Client: How does a binder grip a surface that mixes charged side chains, greasy patches and exposed loop backbone, when every polar group it covers must give up water? That is the problem at this site on a DUF4180 domain-containing protein from Thioclava.

The target sequence is: MIEKMDNAPGGITGFEVSGTVLAHDVTEALRVVAPSDRLLVQVAPRFDGYMAELVGGMRRACRDGQAERCALIVPKDMRSEATMQGEGDGFRVFTARDEAERWLAA

The starting binder, a nanobody, is: QVQLVESGGGLVQPGGSLRLSCAASGFDFSSYNMNWYRQVPGQGLEWVTSIGTDGSTYYADSVKGRFTVSRDNPKSTVSLQMNSLKPEDTGVYYCMARGKYPFREIHWGQGTQVTVSS

In silico complex, binder last:
Amino acid sequence: MIEKMDNAPGGITGFEVSGTVLAHDVTEALRVVAPSDRLLVQVAPRFDGYMAELVGGMRRACRDGQAERCALIVPKDMRSEATMQGEGDGFRVFTARDEAERWLAA
Amino acid sequence: QVQLVESGGGLVQPGGSLRLSCAASGFDFSSYNMNWYRQVPGQGLEWVTSIGTDGSTYYADSVKGRFTVSRDNPKSTVSLQMNSLKPEDTGVYYCMARGKYPFREIHWGQGTQVTVSS
């Protein structure tokens, strides 16, 4: 499940992710809301989906210019899996939402 | 002691087939999602395929239709059938186990080399 956040700071488009999410689900959610310069995706603590699918979708969207900066917030125990395919090109992984929001606003 | 041991790698010509196996021990195999990753020379790790505890399978676009993942919970093994192999499939293939919430532990194998060359 991927749902748009109502409480994201201004200028940031936010989503919360729970359960099973495929790369296609991420790219379709962004297409419906596009264009957006700043994307925030919060992974729920009970997420048991496939991190590779989620990261693949976000990196593709950021690389293809759907967002200039993309922040993925993950539980601490999933950070290494979330960064396995690399960071950069406007994509970064965080374990604290306030750090992600500060980076997106800079 | 947790172990994941991959086997079945080797040298094969383009268009050929290989079957990789990953033998698991030291944890409750049936409770873990199982994954295959590959390390291509000069690049980072690339996700290849996953098989969930419920038997659901997921594939990277680059291998769909050519690779089939399966698991045998009584034998604590996950297998990867690789058909129609291409030079781009060359790399070290790693088996990875990921546990469920709340601990979600990750265990890695040591890898098995697959070389696709004419």

Consultant: Every structure I describe, and every gain, loss or tie, is a computed estimate rather than a measurement. I number residues sequentially along each chain, without an antibody scheme. On the target, the site includes a loop from Pro45 to Tyr50 and helical residues such as Glu53, Asp77, Glu81 and Met84. Each variant is compared with the parent sequence, meaning the best design up to that point.

Client: The binder's Arg98, in CDR3, forms a salt bridge with the target's Glu81. Where does R98K stand relative to the parent sequence?

Consultant: Behind it in predicted binding, and the variant has no dependable docked arrangement. Lysine keeps the positive charge, so charge alone seems insufficient. Arginine's longer reach and broad guanidinium group may suit the carboxylate better. Arg98 stays.

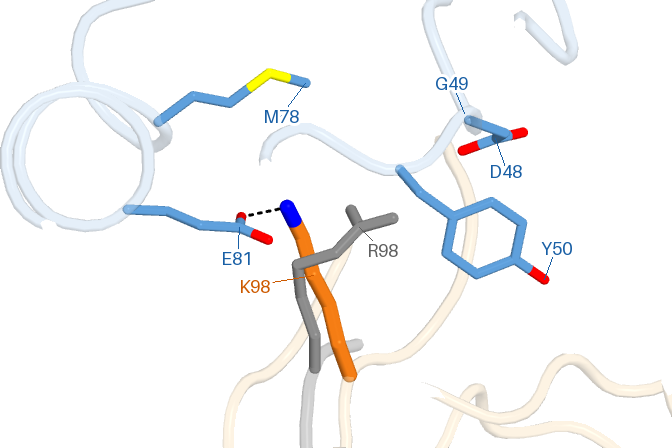
R98K near the target's Asp48, Met78 and Glu81, with the old side chain in gray, the new one in orange and target residues in blue. These views use one predicted model apiece and draw its polar contacts as dashes; the discussion ignores those that don't recur across predictions.

Client: The binder's Asn33, in CDR1, rests against the target's Tyr50. What happens to binding with N33E?

Consultant: It is predicted to weaken, and the binder's placement becomes uncertain. A plausible cause is the new negative charge, which would sit near the target's acidic Asp48 and Glu81. We keep the parent sequence.

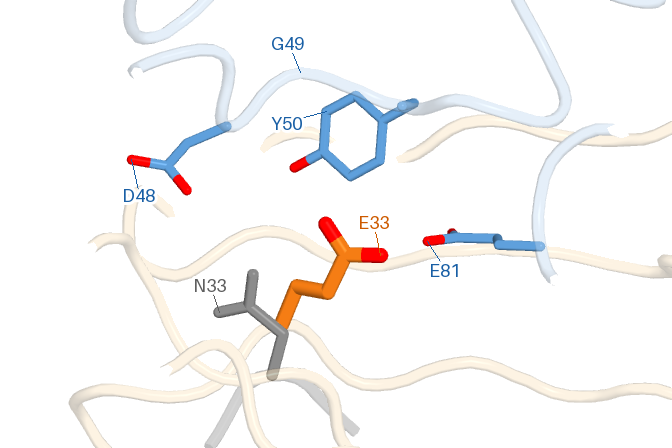
N33E with the target's Asp48, Gly49, Tyr50 and Glu81.

Client: The binder's Ile106, in CDR3, has no consistent contact with the target. I'm worried I106L might wreck binding. Should I be?

Consultant: No, it is expected to enhance it. Leucine makes no lasting contact either, so the contacts don't explain the gain. Moving the side chain's branch point might help CDR3 settle, but that is conjecture. I106L is carried forward.

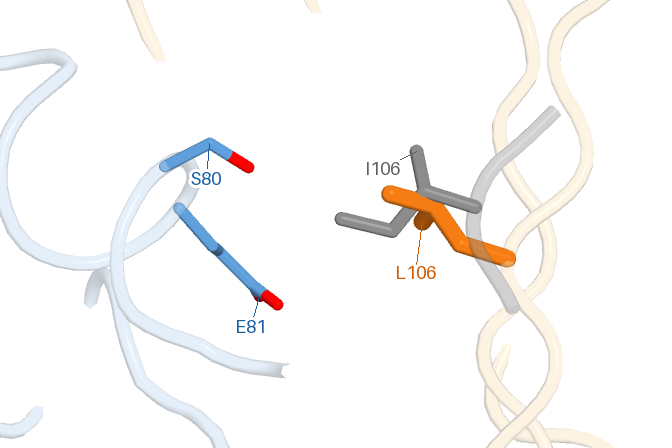
I106L with the target's Ser80 and Glu81.

Client: The binder's Gly52, in CDR2, only grazes the target's Tyr50. Would G52Y be worth keeping?

Consultant: No, predicted binding declines steeply, and no reliable complex emerges. Glycine has no side chain and allows unusual backbone angles. I infer that a large ring either crowds the target's Tyr50 or distorts CDR2. Gly52 stays.

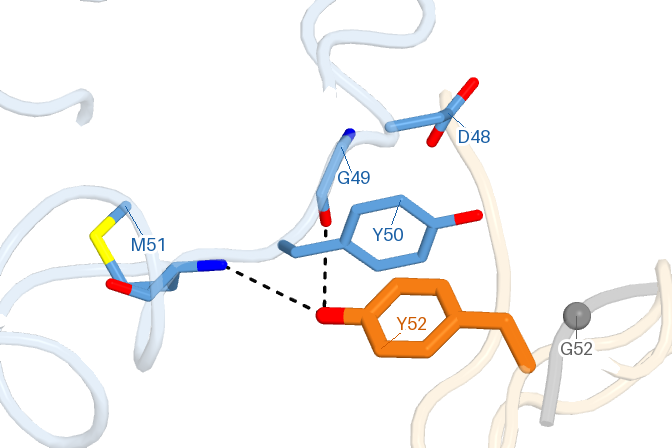
G52Y beside the target's Asp48, Gly49, Tyr50 and Met51.

Client: The binder's Tyr101, in CDR3, lies against the target's Pro45 and Arg46 and makes a backbone hydrogen bond to Asp48. How does Y101M compare with the parent sequence?

Consultant: It falls far behind in the predictions, with no trustworthy binding geometry. A flat aromatic ring can stack against proline and arginine, and flexible methionine is probably a poor substitute. Losing that support could also unsettle the backbone hydrogen bond. We keep Tyr101.

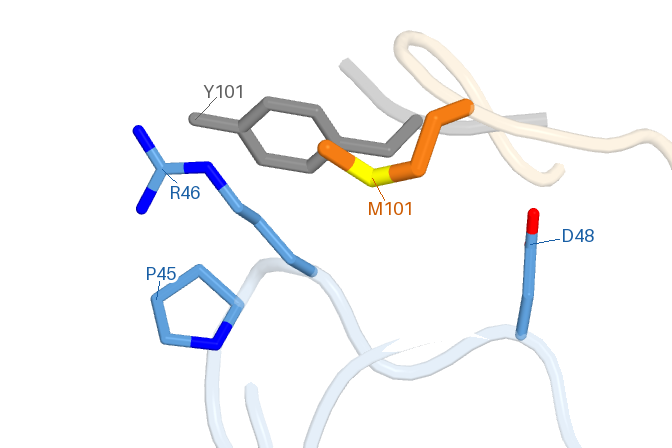
Y101M with the target's Pro45, Arg46 and Asp48.

Client: In the current parent sequence, the binder's Asn33 touches the target's Tyr50 and hydrogen bonds to the backbone of Asp48. What does N33Q do?

Consultant: Predicted binding improves. Gln33 keeps the Tyr50 contact and bonds to the backbone of the target's Gly49 instead, while the binder's Trp47 gains a backbone hydrogen bond to the target's Gln85. The longer amide may meet the loop more comfortably. Glutamate has similar length and fared worse than asparagine, so neutrality and the ability to donate a hydrogen bond probably matter. N33Q joins I106L.

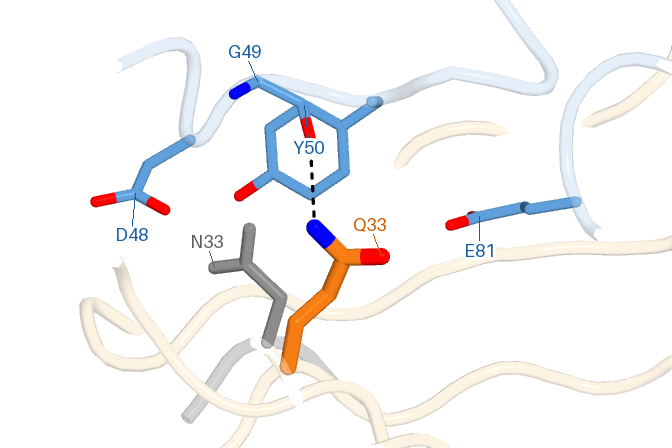
N33Q with the target's Asp48, Gly49, Tyr50 and Glu81.

Client: The binder's Tyr58, in CDR2, nestles against the target's Leu22, Tyr50 and Glu53. Should I fear that Y58F will spoil binding?

Consultant: Yes, binding is predicted to worsen. Phenylalanine touches the same residues, so the contacts offer no clear reason. The missing hydroxyl may suit this partly polar spot, though no specific hydrogen bond supports that idea. Tyr58 stays.

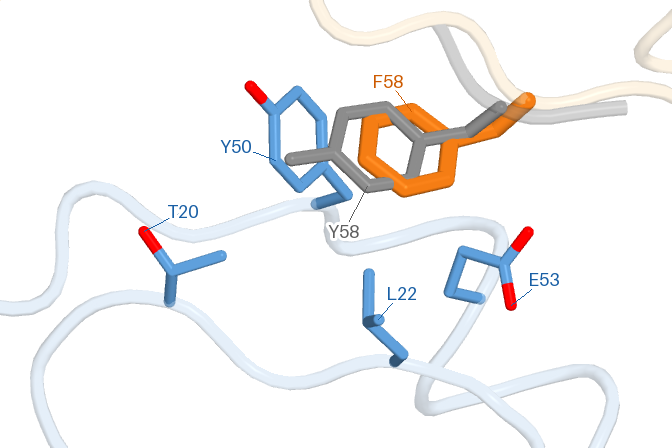
Y58F among the target's Thr20, Leu22, Tyr50 and Glu53.

Client: Back to the binder's Tyr101, with its contacts to the target's Pro45, Arg46 and Asp48. If we adopted Y101R, would it earn its place?

Consultant: No, computed binding drops sharply, and the complex is no longer well defined. Arginine might be repelled by the target's Arg46. But neutral methionine also does badly, so loss of the aromatic ring is the simpler shared explanation. The parent sequence stands.

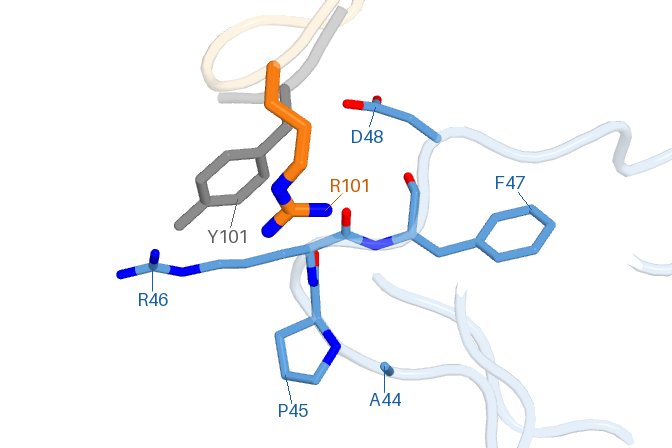
Y101R laid onto the earlier design's pose, with the target's Ala44 through Asp48.

Client: The binder's Arg104, in CDR3, hydrogen bonds to the backbone of the target's Pro45 and Phe47, touches Pro75 and Met78, and forms a salt bridge with Asp77. Where does R104K rank?

Consultant: Far below the parent sequence in predicted binding, without a credible docking. Guanidinium spreads its hydrogen bond donors across a plane, so it can serve backbone carbonyls and a carboxylate together. Lysine's compact charged tip probably cannot span that arrangement. Arg104 is retained.

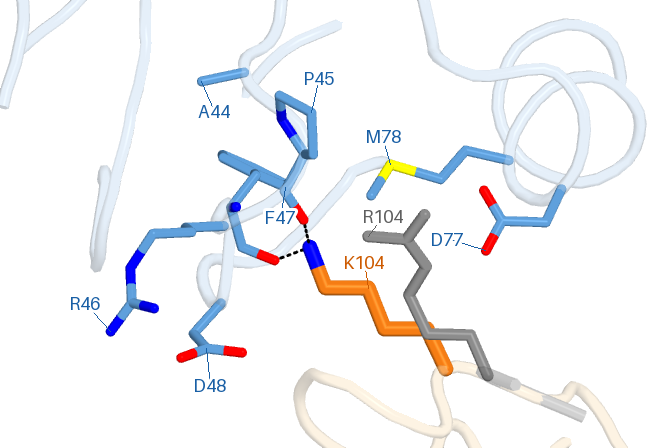
R104K with the target's Ala44 through Asp48, Asp77 and Met78.

Client: The binder's Tyr59, in CDR2, just brushes the target's Glu53. What happens if we go with Y59H?

Consultant: Nothing really; predicted binding is roughly unchanged. Histidine has the same marginal contact, which suggests that this side chain contributes little to the interface. With no gain, the edit is not carried forward.

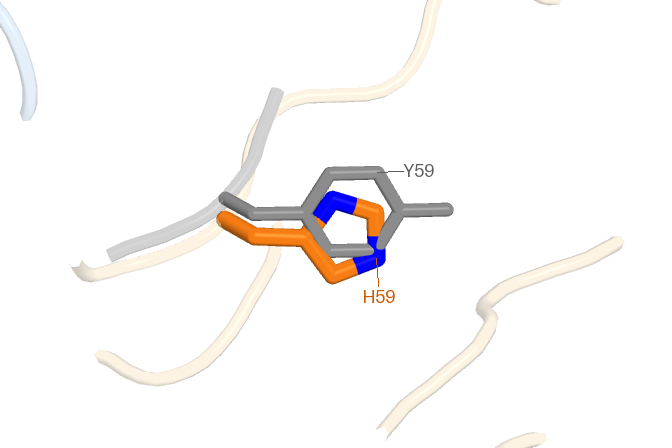
Y59H, with no target residue close enough to be drawn.

Client: Returning to the binder's Arg98 and its salt bridge with the target's Glu81, I'm worried about R98T. Should I be?

Consultant: Yes, binding is predicted to worsen greatly, and the binder finds no convincing position. Threonine is short and uncharged, so it cannot form the salt bridge. Together with the milder loss for lysine, this suggests that positive charge helps and arginine's shape helps further. Arg98 stays.

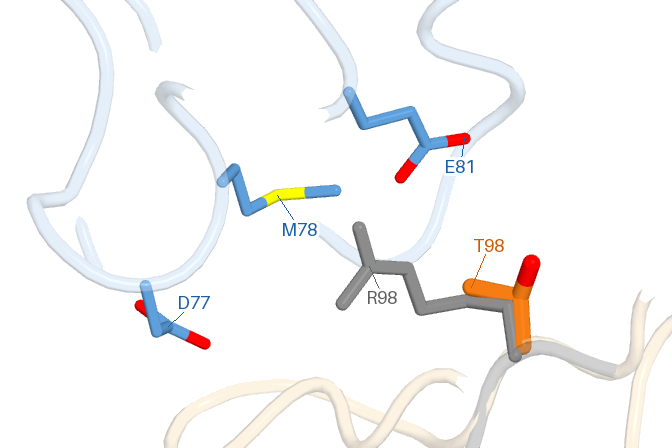
R98T laid onto the earlier design's pose, with the target's Asp77, Met78 and Glu81.

Client: The binder's Ser50, in CDR2, sits against the target's Tyr50. Is S50N worth adopting?

Consultant: No, modelled binding declines. Asparagine still touches the target's Tyr50, and the binder's Trp47 adds contact with the target's Gln85, but the variant loses anyway. Perhaps the amide gives up water beside the ring without finding a hydrogen bond partner. We leave it out.

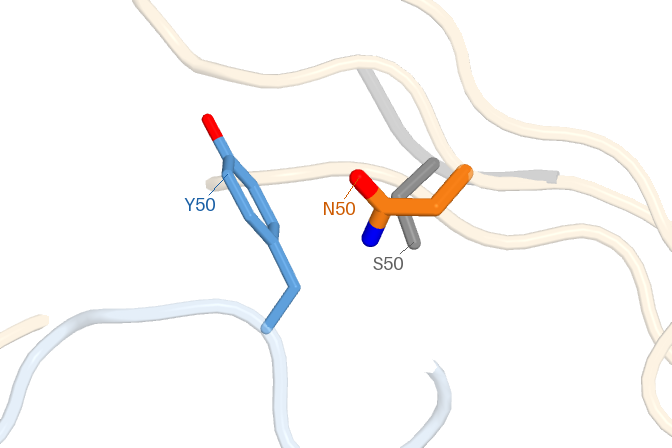
S50N beside the target's Tyr50.

Client: With the binder's Ser50 still against the target's Tyr50, where does S50D stand?

Consultant: Far behind the parent sequence by prediction, and its docking is unresolved. Aspartate is about the size of asparagine, so the larger loss points to charge. A carboxylate is costly to strip of water, and an aromatic face offers little in return. This edit is dropped too.

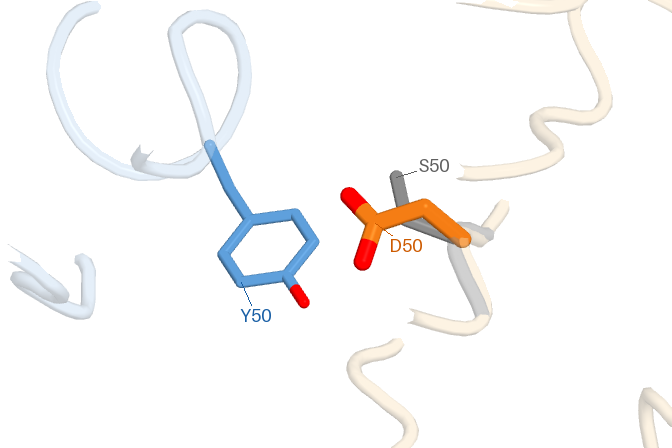
S50D laid onto the earlier design's pose, beside the target's Tyr50.

Client: The binder's Gly52 has only that faint contact with the target's Tyr50. What becomes of binding with G52D?

Consultant: It is expected to get much weaker, again with no reliable placement. Charge may contribute, but tyrosine also does very badly here. Such different replacements suggest that the position needs glycine's small size or backbone freedom. Gly52 remains.

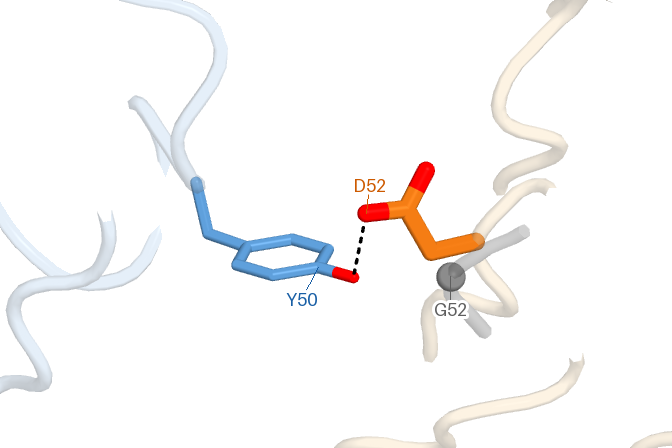
G52D beside the target's Tyr50.

Client: Might S50I, replacing the binder's serine that leans on the target's Tyr50, damage binding?

Consultant: No, the prediction is that it strengthens it. Isoleucine keeps the contact with that ring, although the binder's Trp47 loses its backbone hydrogen bond to the target's Gln85. Given the losses with asparagine and aspartate, I infer that this spot rewards added bulk when it is nonpolar. The Trp47 bond appears dispensable. S50I enters the parent sequence.

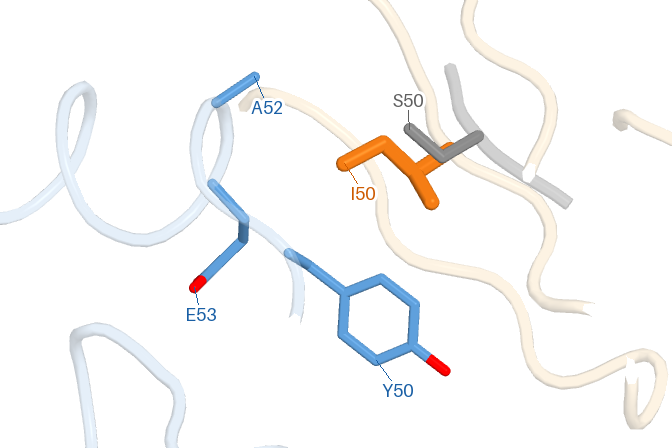
S50I with the target's Tyr50, Ala52 and Glu53.

Client: The binder's Gln33 hydrogen bonds to the backbone of the target's Gly49 and touches Tyr50. Would Q33Y be worth keeping?

Consultant: No, predicted binding declines. Tyr33 still touches the target's Tyr50 but bonds to the Asp48 backbone, as asparagine did. Elsewhere, the binder's Met96 meets the target's Met84, and the binder's Arg104 gains a salt bridge with the target's Asp48. Extra contacts evidently don't guarantee a better design; the rigid ring may simply fit this loop less well than glutamine. Gln33 stays.

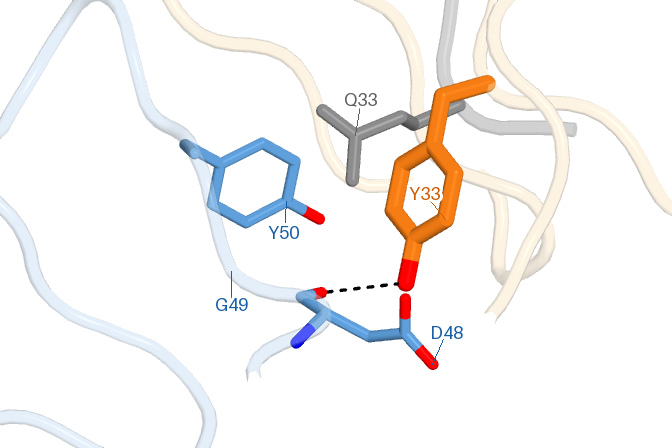
Q33Y with the target's Asp48, Gly49 and Tyr50.

Client: Which design comes out best overall?

Consultant: The one carrying N33Q/S50I/I106L, which is predicted to bind far better than the start and has a confidently modelled interface.

Its sequence is: QVQLVESGGGLVQPGGSLRLSCAASGFDFSSYQMNWYRQVPGQGLEWVTIIGTDGSTYYADSVKGRFTVSRDNPKSTVSLQMNSLKPEDTGVYYCMARGKYPFRELHWGQGTQVTVSS

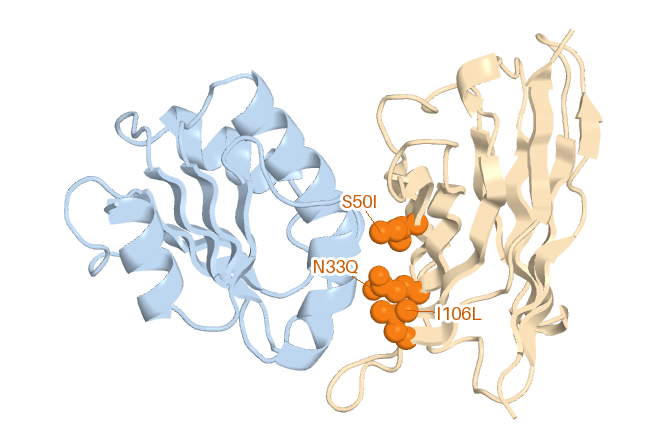
The whole final complex, with the target in pale blue, the binder in pale orange and the side chains that differ from the start as orange spheres.

Client: So what does this target want from a binder?

Consultant: The predictions favor arginine at binder positions 98 and 104, the first for the target's Glu81 and the second for Asp77 and the loop backbone. They favor an aromatic ring at 101, against the target's Pro45 and Arg46. Around the target's Tyr50, they prefer neutral glutamine at 33, nonpolar isoleucine at 50, glycine at 52 and tyrosine at 58. Leucine at 106 helps for unclear reasons, while 59 tolerates histidine.

Other modelled contacts are untested by edits. The binder's Tyr37 and Trp108 cover the target's Met84, its Trp47 meets Ala52, Glu53 and Gln85, its Ser56 hydrogen bonds to Tyr50, and its Asp61 pairs with Arg60.

The predictions argue against acidic side chains at binder positions 33, 50 and 52, tyrosine at 33 or 52, asparagine at 50, removing the ring at 101 or the hydroxyl at 58, and treating lysine as a stand-in for either arginine.